Designing a small helical binder for a SipL SPOCS domain protein

The target, a SipL SPOCS domain-containing protein from a viral metagenome: MNKTRKDKKDDLPVIYEPYMKSVLTTKVLLSITEVGKNIKQNLEKVIVSKTEDRCIVEGYIKPESVNILTYSAGKVHNGHIEFHITYECMVCHPVDGMLIECYCKTITKAGIHAEVVDKNKNIPIIVFIARDHHINNHMFDKVVDNSKLVVRVIGVRFELYDPNICVIGTLKNIVL

The starting binder, with 67 residues in three helices: NKNKKVDELMKKHKKEFESLKKKYEKKGISENEIKQTMWLFAFLQIDSDFEEILEAIKDYLEEKLEQ

A model of the two together, with the target as the first chain:
Amino acid sequence: MNKTRKDKKDDLPVIYEPYMKSVLTTKVLLSITEVGKNIKQNLEKVIVSKTEDRCIVEGYIKPESVNILTYSAGKVHNGHIEFHITYECMVCHPVDGMLIECYCKTITKAGIHAEVVDKNKNIPIIVFIARDHHINNHMFDKVVDNSKLVVRVIGVRFELYDPNICVIGTLKNIVL
Amino acid sequence: NKNKKVDELMKKHKKEFESLKKKYEKKGISENEIKQTMWLFAFLQIDSDFEEILEAIKDYLEEKLEQ
Repeated sequence: MNKTRKDKKDDLPVIYEPYMKSVLTTKVLLSITEVGKNIKQNLEKVIVSKTEDRCIVEGYIKPESVNILTYSAGKVHNGHIEFHITYECMVCHPVDGMLIECYCKTITKAGIHAEVVDKNKNIPIIVFIARDHHINNHMFDKVVDNSKLVVRVIGVRFELYDPNICVIGTLKNIVL
Repeated sequence: NKNKKVDELMKKHKKEFESLKKKYEKKGISENEIKQTMWLFAFLQIDSDFEEILEAIKDYLEEKLEQ
């Protein structure tokens, strides 16, 4: 019996939270009337409005994760003030070959639709698992609504301001 | 690499994809969901004839409307 426990698949490396802390830079323009006591607050509002709960070039940005680290002295031009901002945030950007955990939401003729859900109930990634890639795969046939799945990423797509990252994946495990 | 092939396919047939998008937006499927579906089947069936890809997209979207 102990030789069967040589299989440490139940103790596989933890599937990571979908986010990595990142440090990013951006330019923000404020009108002169917006510069004052609340400058950091005003800068943060602009960054949040362009980034949180949506995709930017770097990936999906977790809501309530943006934090300004530094901002430049402003440069005045024609009634506006330009700031260079360094901020941190939590970024989700799955890549091909990555293993992710998700939950089955809908099963269709074409395949399984699943979602990655973070601890705050945000959905950074939506996942599709094609039935045509799982012919004669009885594990695939066992998936039901709300099954917790491990999926290997084989395709990723998102566009600026998309609400989620789209992933195509292959089913690797059903988590019990 | 595969995304590059998909982008080339979708650019080559831009008129057809735009027509499909307009059709299903009118039927009440969000633009985002239609675009996701188009990418999904273009990716999964990249080596198929374009007409097969279109038909798969249409079949999927029609099934969704019946739900």

The site is mostly strands and loops. Target residues F128, A130, I154, C166 and I168 form a largely nonpolar patch facing the binder's second helix. Target R157, E159 and D162 make a charged edge, while T108, K109, A110 and H113 lie near the binder's third helix. Below, residues numbered above 100 are the target's and the rest are the binder's. All structures and binding effects here, however plausible, are computed rather than measured. Each trial builds on the best design so far and is compared with it.

Weaker or stronger: the binder with K35M/F41I? Much weaker, by prediction. On helix 2, K35 gives up its salt bridge to E159, and methionine only grazes R157. The smaller I41 loses the contact F41 makes with A110. Either loss could be responsible, and both swaps are dropped.

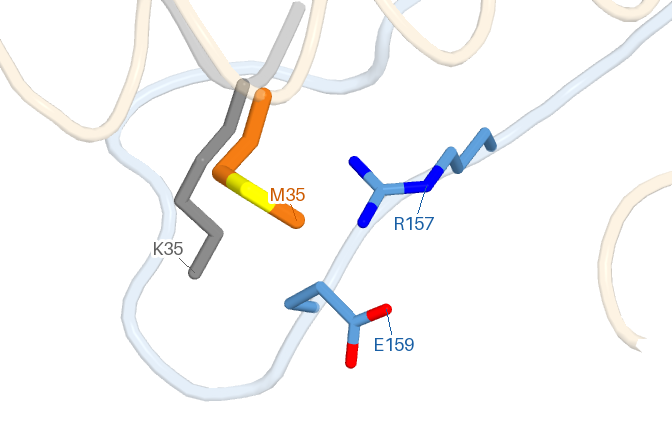
K35M near target R157 and E159, with the old side chain gray, the new one orange and target residues blue. These views use one predicted model apiece and draw its polar contacts as dashes; the discussion ignores those that don't recur across predictions.

Does W39F/Y60W improve binding to the target? No, it is predicted to make binding worse. F39 reaches the same residues as tryptophan, from G155 to I168, but with a smaller ring. On helix 3, W60 keeps A110 but loses the tyrosine's hydrogen bond to H113. L40 and L44 also slip off I168, suggesting a looser fit.

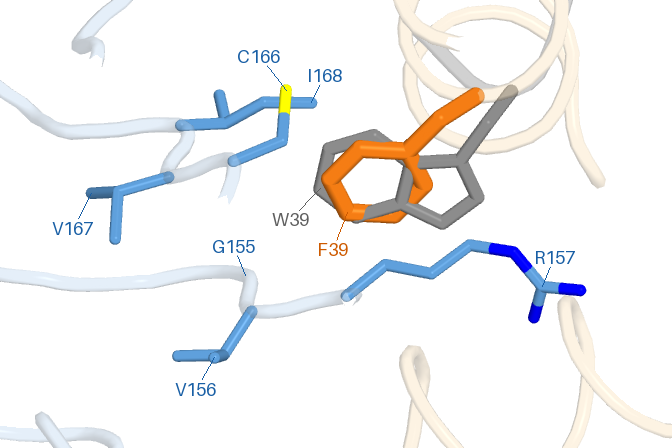
W39F with target G155, V156, R157, C166 and I168.

Can I order E18D/K64I without worrying about losing binding? Going by the prediction, yes: binding should improve. Neither position, on helices 1 and 3, touches the target steadily before or after. However, Y60 moves from A110 to T108, and E63 gains contact with T108 and a hydrogen bond to the K109 backbone. Helix 3 may be settling better, an indirect effect. Both swaps are kept.

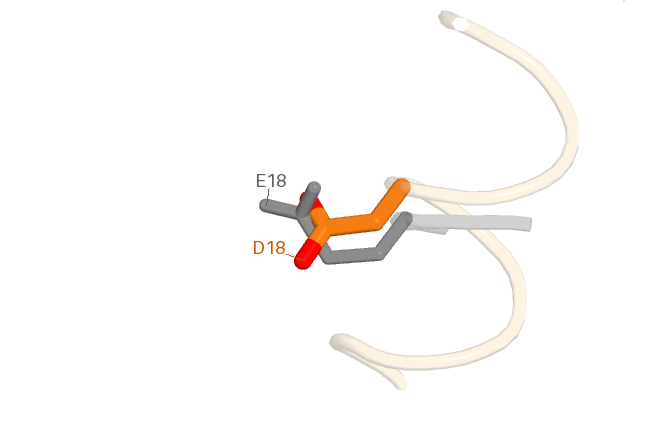
E18D, with no target residue close enough to draw.

Would the Y60T/E63M variant bind less well than the best design so far? Yes, far less well in the model. Threonine loses the tyrosine's contacts with T108 and H113. Methionine merely brushes T108, and its side chain cannot replace the hydrogen bond to K109. Helix 3 probably loses much of its hold.

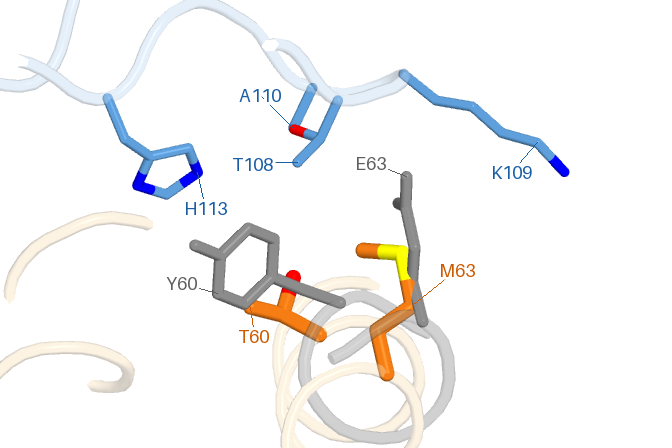
Y60T and E63M with target T108, K109, A110 and H113.

How would you characterise the impact of Q36N/F43W on the bound state? It is predicted to be stabilised. On helix 2, the shorter N36 still meets C166, and W43 lies against I154, G155 and I168 as phenylalanine does. The larger ring may cover this nonpolar surface better, though neither swap is tested alone. Both are carried forward, even though Y60 loses its hydrogen bond to H113.

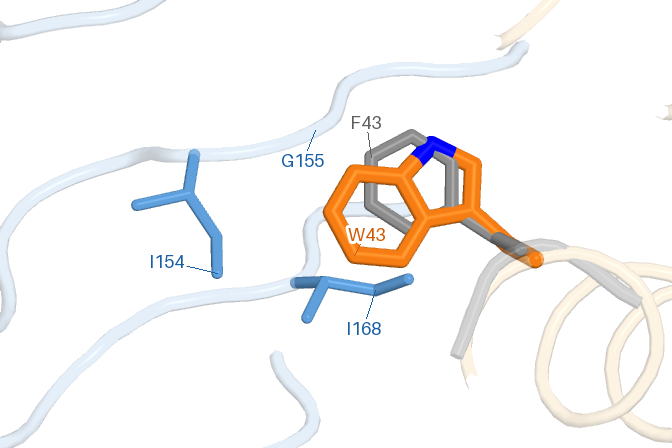
F43W with target I154, G155 and I168.

Weaker or stronger: the binder with E63H/Q67N? Weaker, the model says. H63 keeps T108 but loses K109, including the backbone hydrogen bond. At the binder's tip, Q67 has only faint contacts to lose, so position 63 is the likelier cause.

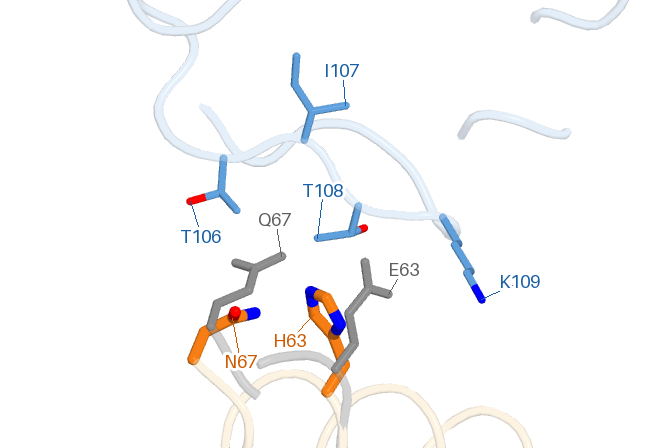
E63H and Q67N with target T106, I107, T108 and K109.

Does N36F/W39Q/E63K improve binding? No, predicted binding is far worse, and the model cannot place the binder with confidence. The new contacts are therefore unknown. The swaps put a bulky ring at a small polar position, remove the tryptophan covering V156, R157, C166 and I168, and reverse the charge beside K109. Any of these could hurt.

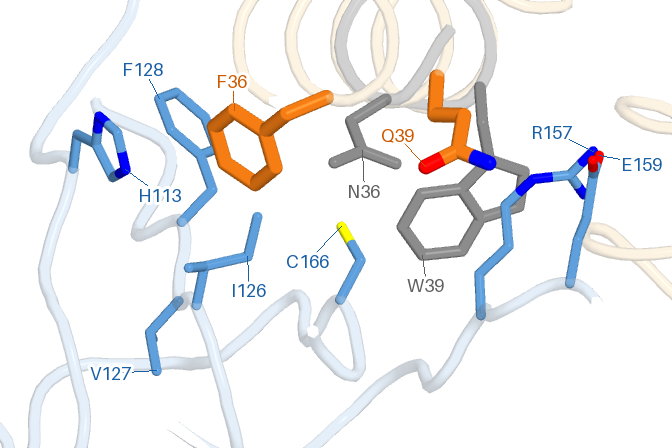
N36F and W39Q with target I126, F128, R157, E159 and C166.

Can I order W39F/L40E/W43Y without worrying about losing binding? No, binding is expected to drop sharply. New hydrogen bonds form, from E40 to H113 and from Y43 to the I154 backbone, but F39 loses V156 and E40 loses I168. Shrinking both tryptophans and putting a charge against F128 probably costs more than those bonds repay.

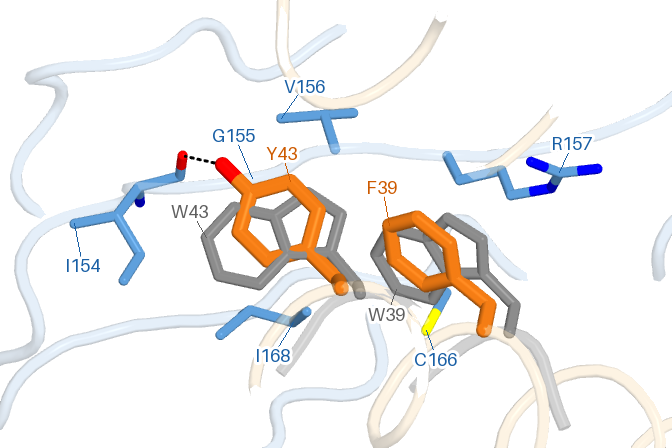
W39F and W43Y with target I154, G155, V156, R157, C166 and I168.

Would the N36D/E63L variant bind less well than the best design so far? Yes, it is predicted to be much weaker. D36 still touches C166 but brings a negative charge close to D162, where repulsion is likely. L63 retains T108 and loses its hold on K109.

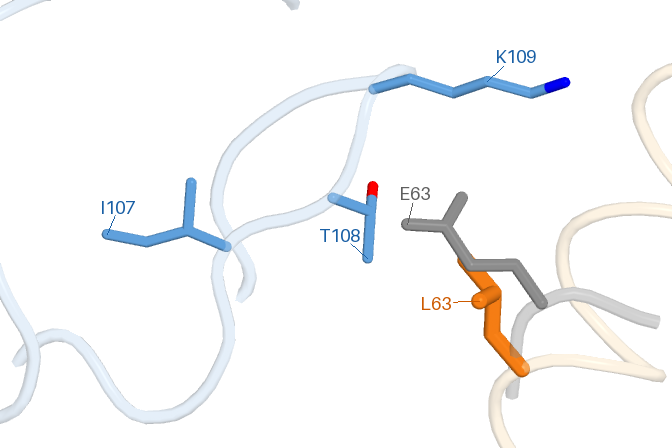
E63L with target I107, T108 and K109.

What does D7I/K35L do to the bound state? Its computed stability is about the same. D7, on helix 1, loses its salt bridge to R157, and K35 loses its bridges to E159 and D162. New hydrogen bonds from N32 to D162 and N36 to R157 may compensate. These bridges seem dispensable, which casts suspicion on F41I in the first trial. With no gain, the swaps are left behind.

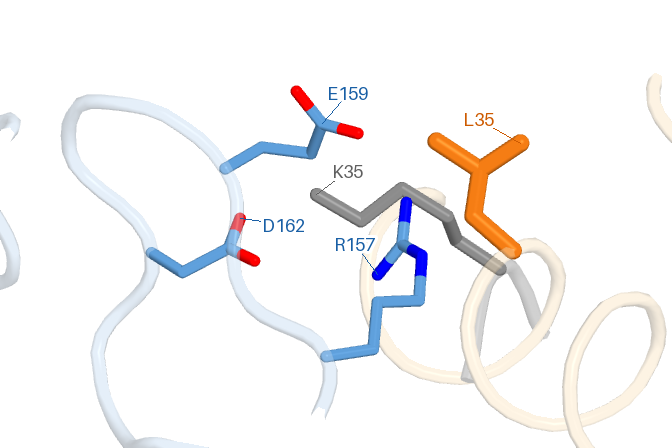
K35L with target R157, E159 and D162.

Weaker or stronger: the binder with K35Y/N36L/E63F? Far weaker by prediction, with no reliable bound arrangement. Bulky, largely nonpolar side chains replace polar ones that meet E159, D162, C166 and K109. Without trustworthy new contacts, the cause stays open.

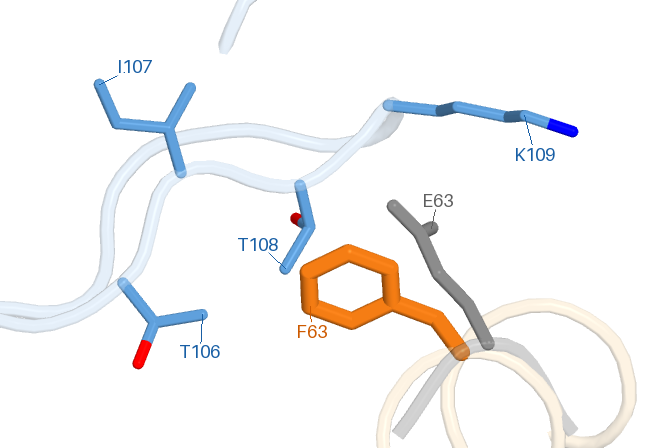
E63F, laid onto the earlier design's pose, with target T106, I107, T108 and K109.

Does F41Y/Y60V improve binding? No, modelled binding gets much worse. Y41 touches A110 just as phenylalanine does, whereas V60 loses the tyrosine's contacts with T108 and F128. Like threonine earlier, valine is probably too short, although the added hydroxyl at 41 could also contribute.

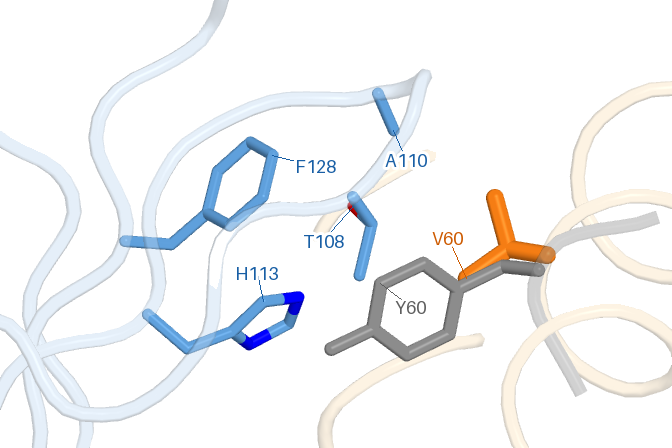
Y60V with target T108, A110, H113 and F128.

Can I order N32W/E63Y/Q67L without worrying about losing binding? No, a large drop is predicted. On helix 2, N32 touches P163, and W32 extends this to I126, D162, N164 and C166. Yet Y63 loses K109, and L67 makes no steady contact. A wider footprint at one edge does not rescue this combination.

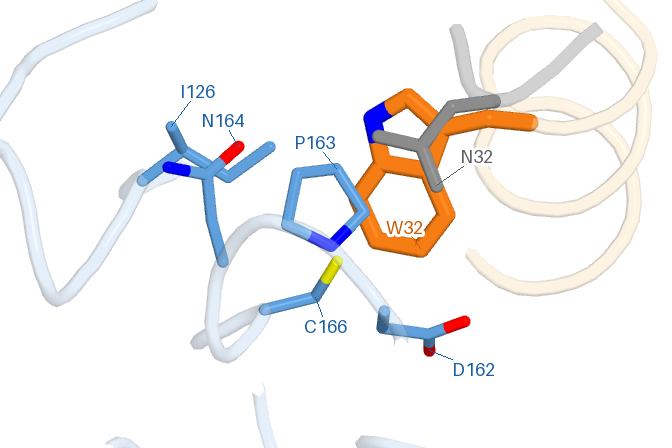
N32W with target I126, D162, P163, N164 and C166.

Would the N32L/E63I variant bind less well than the best design so far? Yes, according to the model. L32 preserves the contact with P163, while I63 loses both T108 and K109. Suspicion again falls on losing the glutamate, even though Y60 regains its hydrogen bond to H113.

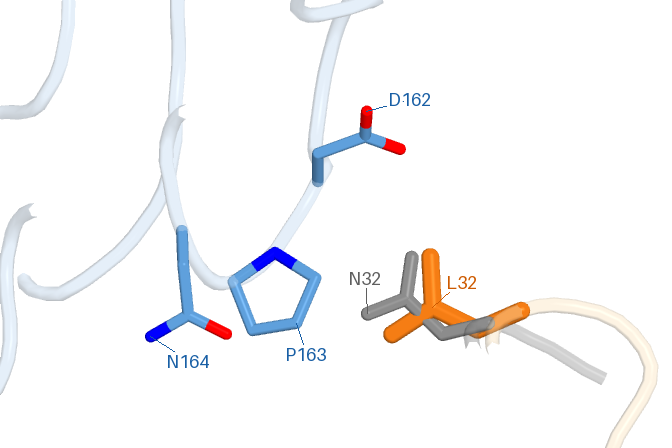
N32L with target D162, P163 and N164.

How does M10K/N32Q/L40I affect the bound state? The prediction is that it is stabilised. Position 10, on helix 1, has no steady target contact either way, and Q32 stays on P163. I40 keeps F128 and I168 and adds C166. Nearby, N36 gains I126, W39 regains G155 and F41 gains F128. This suggests that helix 2 sits more snugly, though no single swap can take the credit. All three are kept.

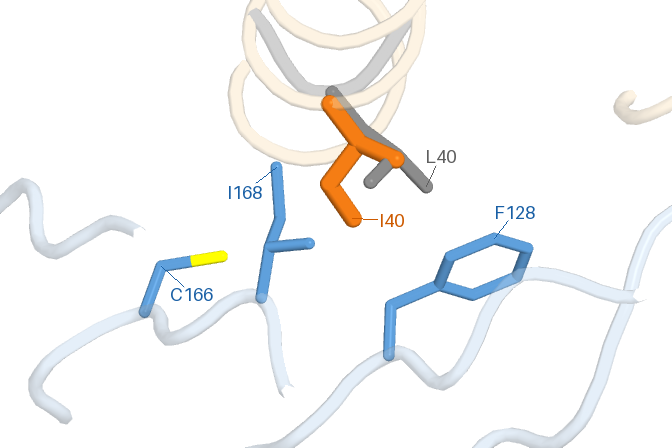
L40I with target F128, C166 and I168.

Weaker or stronger: the binder with F41V/L44H/I64D? Weaker, as computed. V41 loses A110 and F128. H44 keeps the leucine's neighbours, F128, A130 and I168, but is more polar than they probably favor. D64 gives up a light touch on T108, and Y60 also leaves that residue.

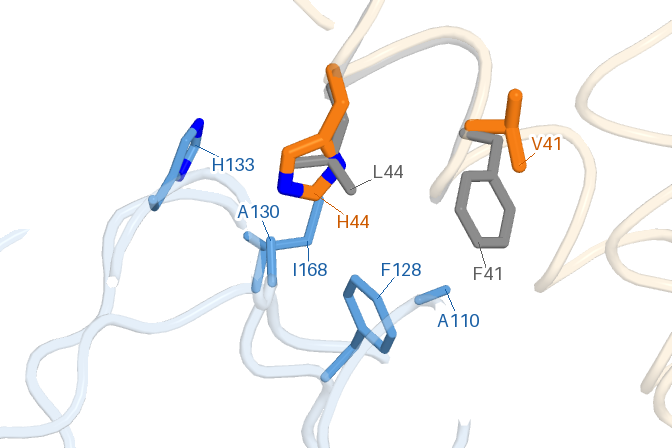
F41V and L44H with target A110, F128, A130, H133 and I168.

Does Y60E/Q67R improve binding? No, the predicted effect is roughly neutral. E60 loses F128 but keeps T108 and forms hydrogen bonds to both T108 and H113. R67 has no steady contact, where glutamine only skims T106. Polar bonds can apparently stand in for the ring at 60. The best design so far is unchanged.

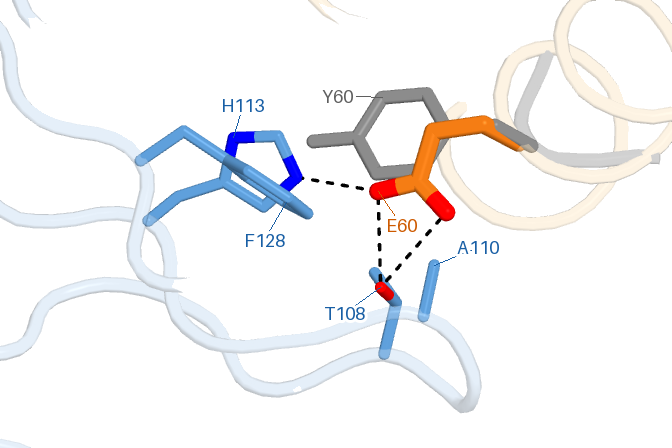
Y60E with target T108, A110, H113 and F128.

Can I order I40L/L44M/E63K without worrying about losing binding? No, predicted binding falls steeply. Returning to L40 loses C166, M44 loses A130 and I168, and K63 loses T108 and K109, perhaps repelled by the target's lysine. Both the central packing and the hold of helix 3 appear to suffer.

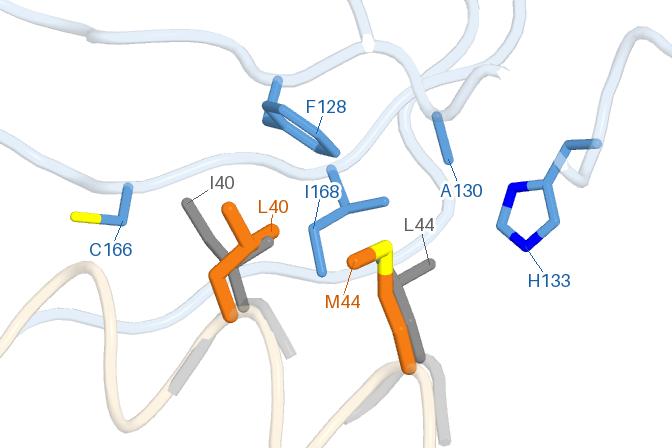
I40L and L44M with target F128, A130, H133, C166 and I168.

The best design overall carries M10K/E18D/N32Q/Q36N/L40I/F43W/K64I. It is predicted to bind far better than the start, with a confidently modelled interface.

Its sequence is: NKNKKVDELKKKHKKEFDSLKKKYEKKGISEQEIKNTMWIFAWLQIDSDFEEILEAIKDYLEEILEQ

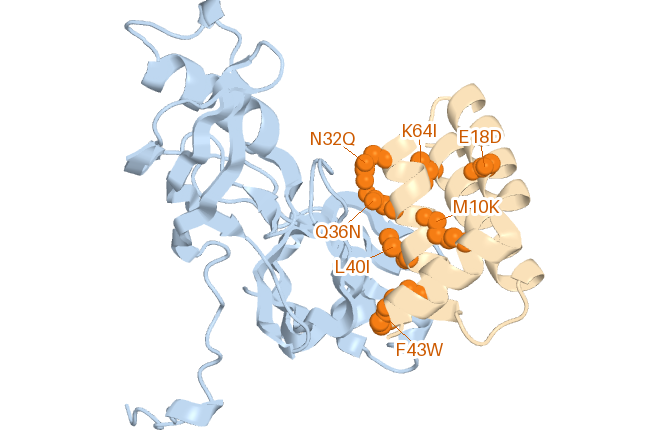
The final complex, with the target pale blue, the binder pale orange and side chains that differ from the start as orange spheres.

For this target, the predictions favor a nonpolar face on helix 2: large rings at W39 and W43 over the I154 to R157 strand and I168, F41 against A110 and F128, and aliphatic I40 and L44 on the patch around F128 and I168. Beside these, they favor neutral polar residues at 32 and 36, while the salt bridges from D7 and K35 look negotiable. On helix 3, they favor tyrosine or glutamate at 60, reaching T108, and glutamate at 63, bonded to the K109 backbone. Every variant replacing E63 fares worse, although each carries other swaps too. With the same caution, the predictions argue against smaller side chains at 39 and 41, short branched ones at 60, polar or charged ones in the central patch, and a negative charge at 36 beside the target's D162.